# Mutations in an antibody Fv directed at FlhA

The target is flagellar biosynthesis protein FlhA from Paracoccus alkanivorans: MEALQLHPAWEAEFVKSDGETGRGGGGAITPALSGKLTEAVRKALAENLSSRVVILAPDHRRRMIRAVLASNGIATPVIGLEEVDTSADLHLAGTVQAA

Starting Fv, with heavy chain (HC) and light chain (LC) each numbered sequentially: VH: EVKLLESGGGLVQPGGSQKLSCAASGFTFSDFSMSWVRQAPGKGLEWIGEIKPDGSTTNYTPSLKDKFIISRDNAKNTLYLQMSKVRSEDTALYYCARNYLRSLDYWGQGTTLTVSS VL: DIVMTQAAFSNPVTLGTSASISCRSSKSFENLIAKMALYWYLQKPGQSPQLLIYQGTILKSGVPDRFSSSGSGTDFTLRISRVEAEDVGVYYCAQSAQKPVTFGGGTKLEIK

A model of the two together, with the target as the first chain:
Amino acid sequence: MEALQLHPAWEAEFVKSDGETGRGGGGAITPALSGKLTEAVRKALAENLSSRVVILAPDHRRRMIRAVLASNGIATPVIGLEEVDTSADLHLAGTVQAA
Amino acid sequence: EVKLLESGGGLVQPGGSQKLSCAASGFTFSDFSMSWVRQAPGKGLEWIGEIKPDGSTTNYTPSLKDKFIISRDNAKNTLYLQMSKVRSEDTALYYCARNYLRSLDYWGQGTTLTVSS
Amino acid sequence: DIVMTQAAFSNPVTLGTSASISCRSSKSFENLIAKMALYWYLQKPGQSPQLLIYQGTILKSGVPDRFSSSGSGTDFTLRISRVEAEDVGVYYCAQSAQKPVTFGGGTKLEIK
């Protein structure tokens, strides 16, 4: 199974968005950041031709990321990096860049 | 802007008890696992244990399990370390740290526990 | 428990030259998630430890690109090109692939 790693630099973007949307949103992000994330994921998927790809993300962002991708028609599973079994058979196929 | 501030150190007699605190700010505390790490004078780093975001699960270094209890109060943004039956070997600088991507990405300045015989 | 082994001192280096700090684990880290659970920390004199590298090879924000990390299996290396005076301190490797989290004993960087 191939994995796309969410680059750790995304966290700064998510933190900035948290301040703009307030805590009541429960993981909501701004529309601009949603579009940026979606486009970055599409680019990383297009660069990797595997049919079996997962996204590795921080556990506390996993649900928000999955929701954003689902609302934009991307079915790729999102797995929490901190909770995944260290014996898991994963191969790094690429990185979802924040730039 | 992530800040962690430990407190509650000081002088303790062998066999005594002590509770250390770590005040967290600048991030959503309830989203993160937290760890305690200690450093004896002139020695290296020793991980004591960690606690999950909701407080449901703790993991400890096995040799320290019966001496330390890690807890958290998410309403107060505070991490705790309860110590019992302290010995001179427990003299150390005690750090709290935030878990992120299986690492410890932010550390406090530490609080010193001194166990005098 | 996984034992992480480091020499207590590096070979002394001249400012502006390269340094390498070695770390050996008692168990092999071959798969992706295990390799991503290797870290490097620097403790400068009188300071708390600071994270340099996480997920095996990724520099934490603000860490100069003259730091790099490599290795697999049981042998890992932190490299510092063009060593500066600010690099003085004790370097720790660490693993969180298996609980408990364990640190190496630390390597003090020495400058001639």
């Amino acid at each position: 199974m191939e994995a796309l790693q969410l680059h750790p630099a995304w966290e700064a973007e998510f933190v900035k968005s948290d301040g703009e949307t307030g805590r009541g949103g429960g993981g909501a992000i701004t529309p601009a950041l949603s579009g940026k994330l979606t486009e970055a994921v599409r680019k990383a998927l297009a660069e990797n031709l595997s049919s079996r790809v997962v996204i590795l993300a921080p556990d506390h962002r996993r649900r928000m990321i999955r929701a954003v991708l689902a609302s934009n028609g991307i079915a790729t599973p999102v797995i929490g990096l901190e909770e995944v079994d260290t014996s898991a058979d994963l191969h790094l196929a690429g990185t979802v860049q924040a730039a | 802007e992530v800040k962690l501030l430990e407190s509650g150190g000081g002088l303790v007699q062998p066999g005594g008890s002590q509770k250390l605190s770590c005040a967290a700010s600048g991030f959503t505390f309830s989203d993160f696992s937290m760890s305690w790490v200690r450093q004896a004078p002139g020695k290296g780093l020793e991980w004591i244990g960690e606690i999950k975001p909701d407080g449901s699960t703790t993991n400890y270094t096995p040799s320290l399990k019966d001496k330390f209890i890690i807890s958290r109060d998410n309403a107060k943004n505070t991490l705790y370390l309860q110590m019992s039956k302290v010995r001179s070997e427990d003299t150390a600088l005690y750090y709290c740290a935030r878990n992120y991507l299986r690492s410890l990405d932010y550390w406090g300045q530490g609080t010193t526990l001194t166990v005098s015989s | 428990d996984i034992v992480m082994t480091q020499a207590a001192f590096s070979n002394p280096v001249t400012l502006g030259t390269s340094a390498s700090i070695s770390c050996r684990s008692s168990k092999s880290f071959e798969n992706l998630i295990a390799k991503m659970a290797l870290y490097w920390y620097l403790q400068k004199p009188g300071q708390s430890p600071q994270l340099l590298i996480y997920q095996g090879t990724i520099l934490k924000s603000g860490v100069p690109d003259r730091f790099s990390s490599s290795g697999s299996g049981t042998d890992f290396t932190l490299r510092i090109s063009r060593v500066e005076a600010e690099d003085v301190g004790v370097y720790y490797c660490a693993q969180s692939a298996q609980k408990p989290v364990t640190f190496g004993g630390g390597t003090k960087l020495e400058i001639k």

All structures and affinity changes here are computed predictions, not measurements.

Candidate 1 mutates HC tyrosine 100 to phenylalanine. In CDR-H3, the tyrosine packs against FlhA Glu11, Pro58 and His60. Predicted affinity increases over the starting design, and this candidate becomes the baseline. Phenylalanine keeps the same partners, which suggests that the ring does the work and the hydroxyl may only add a cost of shedding water.

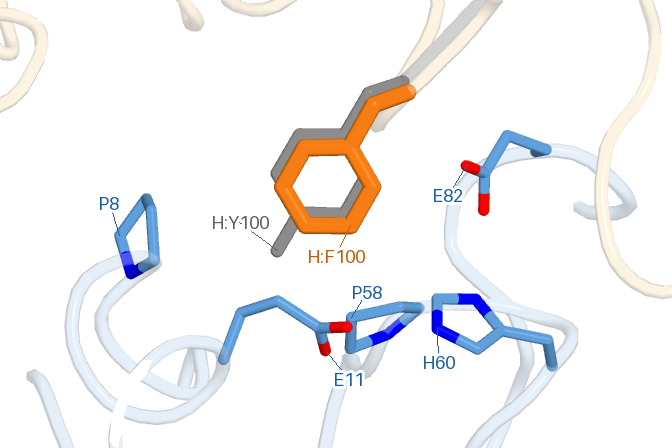
HC tyrosine 100 (gray) to phenylalanine (orange), with FlhA Pro8, Glu11, Pro58, His60 and Glu82 (blue). In every panel, a dashed line is a polar contact in that particular model; only those that persist from model to model count as bonds in the text.

Candidate 2 changes HC phenylalanine 100 to threonine, replacing the ring that lies against FlhA Glu11, Pro58 and His60. Predicted affinity decreases sharply, and Phe100 stays. The model cannot place this variant reliably, so its contacts are uncertain. A short, branched side chain probably cannot cover the surface that either aromatic residue spans.

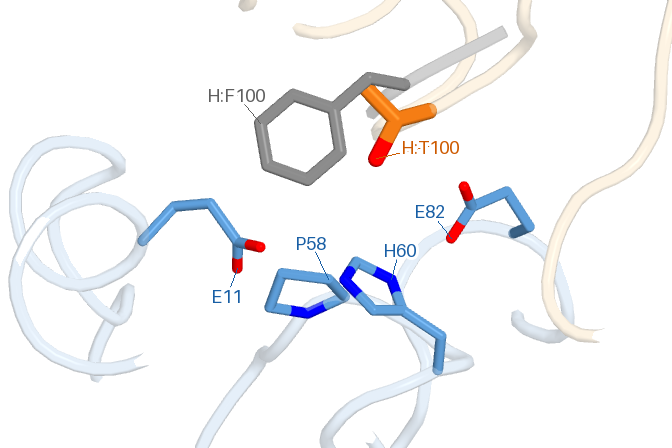
HC phenylalanine 100 to threonine, near FlhA Glu11, Pro58, His60 and Glu82.

Candidate 3 takes LC isoleucine 58 to leucine. This CDR-L2 residue rests on FlhA Pro8, in a helix. Predicted affinity is about the same, so the baseline stands. Leucine still meets Pro8, although LC Asn31 loses its hydrogen bond to the FlhA Thr86 backbone. Either isomer appears to offer the proline an adequate nonpolar surface.

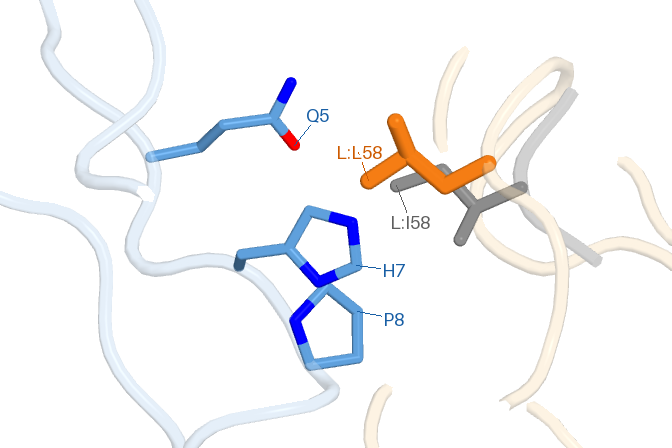
LC isoleucine 58 to leucine, near FlhA Gln5, His7 and Pro8.

Candidate 4 mutates LC leucine 32 to aspartate. From CDR-L1, the leucine packs against a FlhA loop at Leu90, His91 and Leu92. The result is an increase in predicted affinity, and Asp32 joins the baseline. Aspartate gives up Leu90 but still touches His91 and Leu92, adding hydrogen bonds to His91 and the Leu92 backbone. Elsewhere, LC Ala97 now packs against FlhA Thr86. The loop seems to offer hydrogen-bond donors that a carboxylate can use and leucine cannot.

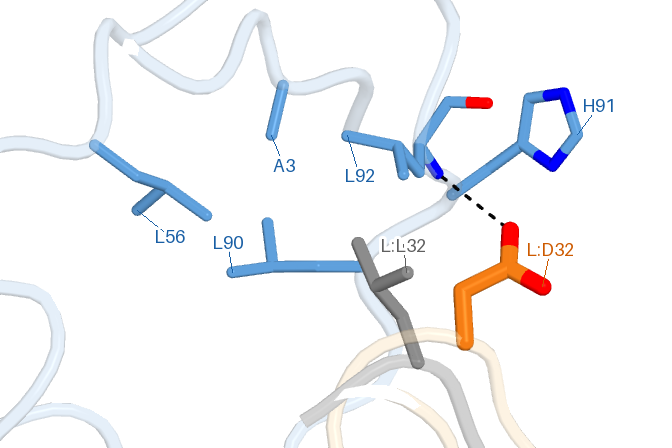
LC leucine 32 to aspartate, near FlhA Leu90, His91 and Leu92.

Candidate 5 changes LC alanine 97 to valine. The CDR-L3 alanine touches FlhA Thr86 and hydrogen-bonds to it through the backbone. Predicted affinity holds steady, and alanine is retained. Valine preserves both interactions. A main-chain bond does not need a particular side chain, and the extra methyl groups apparently add little.

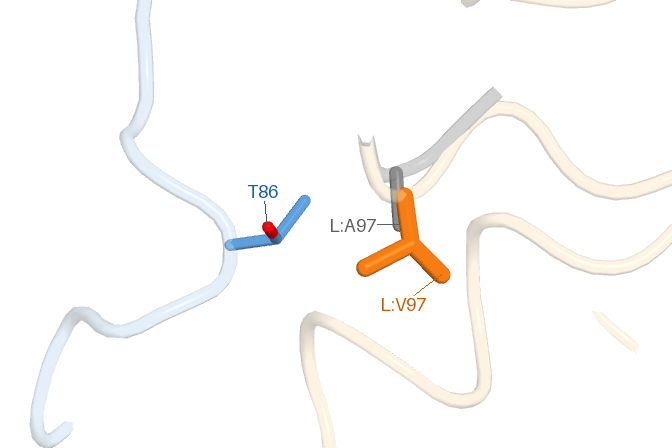
LC alanine 97 to valine, beside FlhA Thr86.

Candidate 6 converts LC aspartate 32 to lysine. The aspartate packs against FlhA His91 and Leu92 and hydrogen-bonds to both. Predicted affinity decreases, leaving Asp32 in place. Lysine keeps only the packing against Leu92. Like leucine, it cannot accept hydrogen bonds through its side chain, so the advantage of aspartate probably lies in being an acceptor and not merely in being charged.

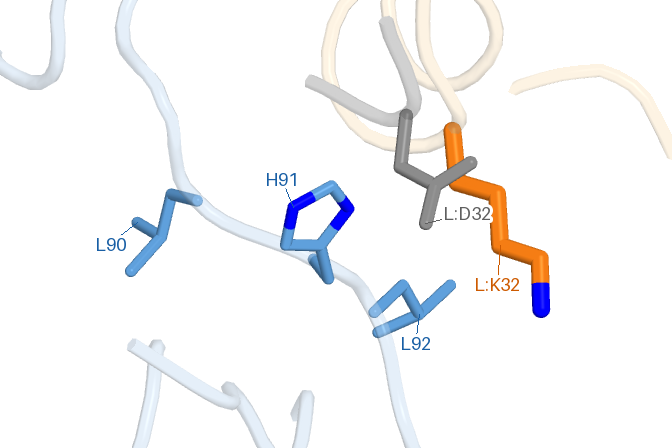
LC aspartate 32 to lysine, near FlhA Leu90, His91 and Leu92.

Candidate 7 mutates LC tyrosine 54 to leucine, at a framework position that contacts FlhA Pro8. Predicted affinity increases, and Leu54 is carried forward. Leucine packs against the same proline, so the contacts do not explain the gain. A smaller, wholly nonpolar side chain may simply fit there more easily.

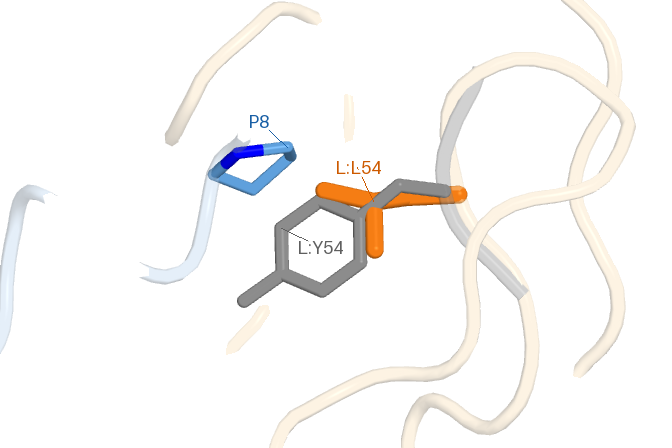
LC tyrosine 54 to leucine, beside FlhA Pro8.

Candidate 8 returns to LC alanine 97 to valine, now with LC Leu54 present. The alanine still has its packing and backbone hydrogen bond with FlhA Thr86. There is no appreciable change in predicted affinity, and the baseline is kept. Valine holds the hydrogen bond but this time loses the packing, suggesting that side-chain contact here matters little.

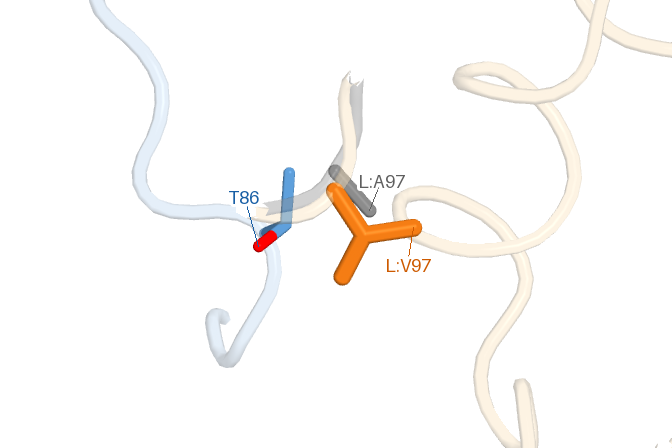
LC alanine 97 to valine in the LC Leu54 background, beside FlhA Thr86.

Candidate 9 changes HC arginine 102 to glutamine. This CDR-H3 arginine packs against FlhA Glu82 and hydrogen-bonds to the backbone of Glu82 and Val84, where a helix gives way to a loop. Predicted affinity decreases, so arginine remains. Glutamine only grazes Leu81 and Glu82. HC Leu101 also loses its backbone hydrogen bond to Glu82, and LC Asp32 its packing against FlhA His91. The shorter, neutral side chain probably cannot engage the carbonyls at the helix end, loosening nearby contacts as well.

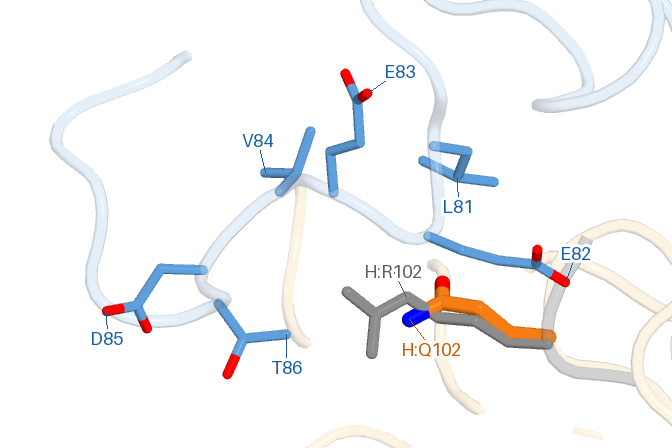
HC arginine 102 to glutamine, along FlhA Leu81 through Thr86.

Candidate 10 introduces HC phenylalanine 100 to threonine into the baseline carrying LC Asp32 and Leu54. The ring still sits against FlhA Glu11, Pro58 and His60. A large decrease in predicted affinity follows, and the mutation is dropped. Threonine makes only marginal contact with Pro58, His60 and Glu82. The light-chain gains evidently do not make up for the missing ring.

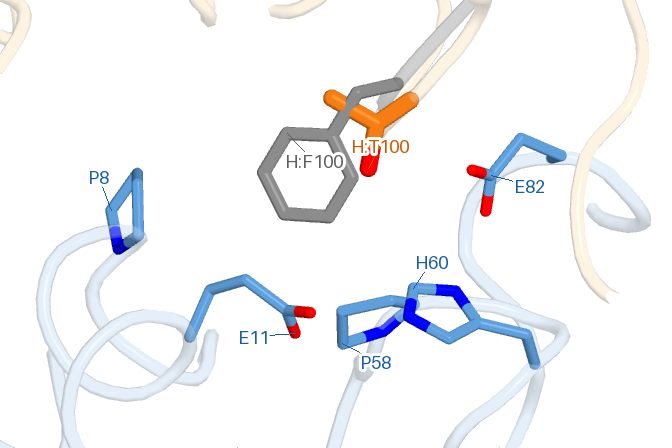
HC phenylalanine 100 to threonine, near FlhA Pro8, Glu11, Pro58, His60 and Glu82.

Candidate 11 takes HC aspartate 31 to glutamine. In CDR-H1, the aspartate lies against FlhA His60. Predicted affinity is essentially unchanged, and Asp31 stays. Glutamine maintains the His60 contact and reaches FlhA Gly25, packing against it and hydrogen-bonding to its backbone. The negative charge thus seems dispensable, while the new bond may be worth little because that glycine-rich stretch is likely to be flexible.

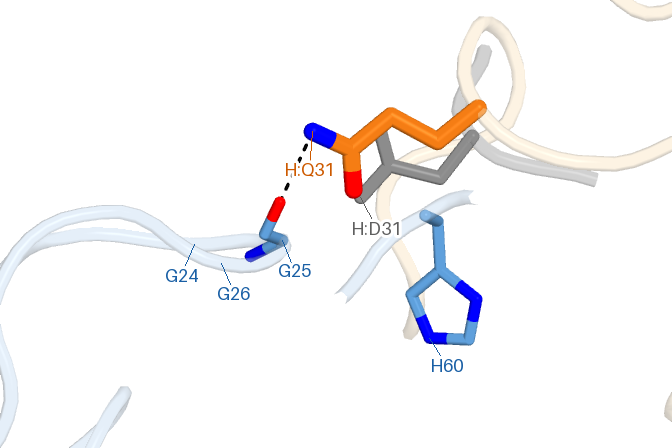
HC aspartate 31 to glutamine, near FlhA Gly24, Gly25, Gly26 and His60.

Candidate 12 mutates LC methionine 36 to tyrosine. The CDR-L1 methionine fits against FlhA Gln5, Leu81 and Leu92. Predicted affinity decreases steeply, and methionine is kept. Tyrosine contacts only Leu92, and FlhA Glu82 loses both its backbone hydrogen bond with HC Leu101 and its packing with HC Arg102. A bulky, rigid ring probably cannot follow the shape that methionine adopts, and so disturbs the seating of CDR-H3.

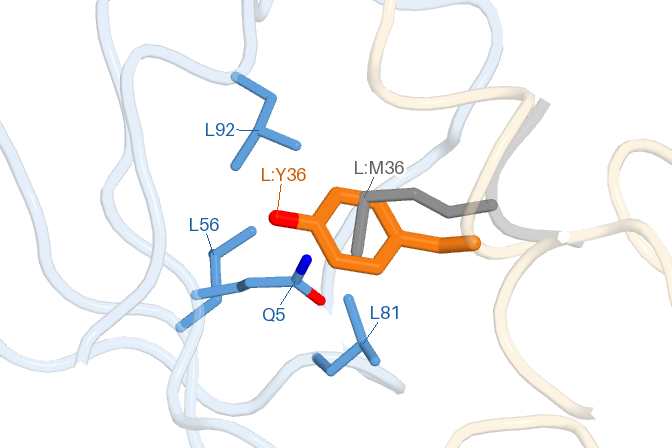
LC methionine 36 to tyrosine, near FlhA Gln5, Leu56, Leu81 and Leu92.

Candidate 13 changes HC leucine 101 to histidine. This CDR-H3 leucine packs against FlhA Pro8, Pro58 and Leu81 and forms a backbone hydrogen bond with Glu82. The mutation brings a large decrease in predicted affinity and is not adopted. Histidine keeps these interactions except that with Pro8, which HC Phe100 and LC Gln55 now touch. With so much contact preserved, the likely cost is placing a flat, polar ring in a nonpolar patch.

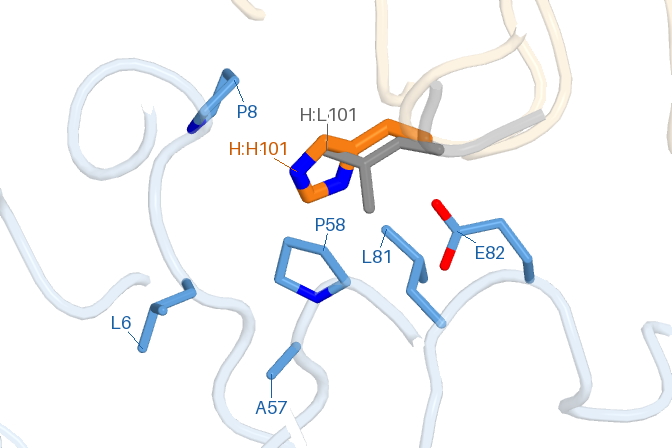
HC leucine 101 to histidine, near FlhA Pro8, Pro58, Leu81 and Glu82.

Candidate 14 converts HC aspartate 31 to glycine, removing the side chain that meets FlhA His60. Predicted affinity decreases, and the baseline is unaltered. Glycine scarcely reaches the histidine. Since glutamine is tolerated, the position appears to need a side chain against His60 more than a specific charge, though glycine may also make the loop more mobile.

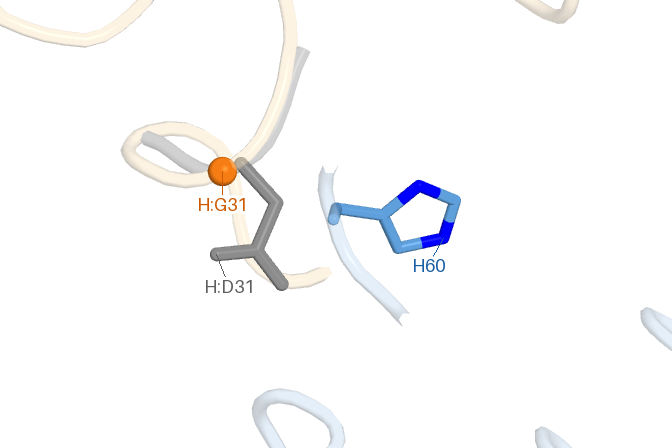
HC aspartate 31 to glycine, beside FlhA His60.

Candidate 15 mutates LC lysine 60 to histidine. The lysine belongs to CDR-L2 but has no persistent contact with FlhA. Predicted affinity stays level, and lysine is retained. Histidine does not engage the target either, consistent with a position outside the interface.

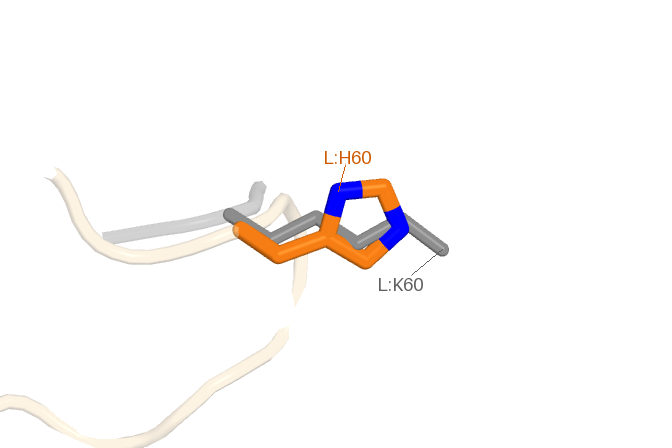
LC lysine 60 to histidine, with no FlhA residue close enough to show.

The best design overall is candidate 7, which combines HC Phe100, LC Asp32 and LC Leu54. Its predicted affinity is far higher than that of the starting Fv, and its interface is modelled with confidence.

Final sequence: VH: EVKLLESGGGLVQPGGSQKLSCAASGFTFSDFSMSWVRQAPGKGLEWIGEIKPDGSTTNYTPSLKDKFIISRDNAKNTLYLQMSKVRSEDTALYYCARNFLRSLDYWGQGTTLTVSS VL: DIVMTQAAFSNPVTLGTSASISCRSSKSFENDIAKMALYWYLQKPGQSPQLLILQGTILKSGVPDRFSSSGSGTDFTLRISRVEAEDVGVYYCAQSAQKPVTFGGGTKLEIK

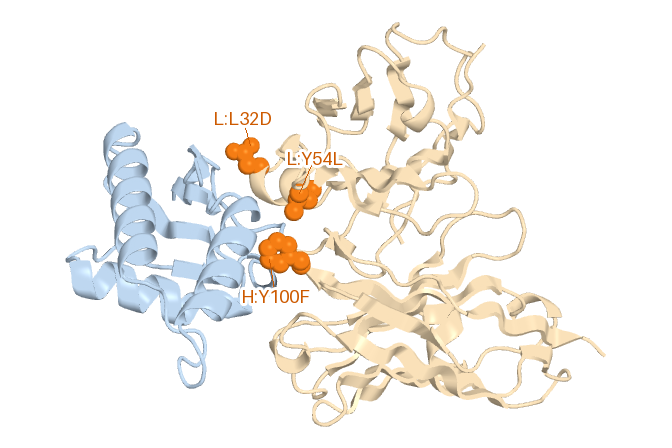
The final complex, with FlhA pale blue, the Fv pale orange and the mutated side chains as orange spheres.

Against FlhA, the predictions favor an interface built around CDR-H3. HC position 100 needs an aromatic ring over FlhA Glu11, Pro58 and His60, with phenylalanine preferred to tyrosine. HC 101 suits an aliphatic side chain among FlhA Pro8, Pro58 and Leu81, and HC 102 a long, positively charged donor for the FlhA Glu82 and Val84 backbone. HC 31 benefits from a side chain that reaches FlhA His60. HC Phe32 also packs against His60, and HC Lys52 forms a salt bridge with FlhA Glu83, but neither is tested by mutation.

On the light chain, the predictions favor a short acceptor at LC 32 for the FlhA His91–Leu92 loop, where the bond to the Leu92 backbone is the one that persists in the final model. They also favor flexible methionine at LC 36 and aliphatic residues at LC 54 and 58 against FlhA Pro8. LC 60 and 97 tolerate the substitutions tried. The changes to avoid, judged by predicted affinity, are above all threonine at HC 100, histidine at HC 101 and tyrosine at LC 36, followed by glutamine at HC 102, lysine at LC 32 and glycine at HC 31.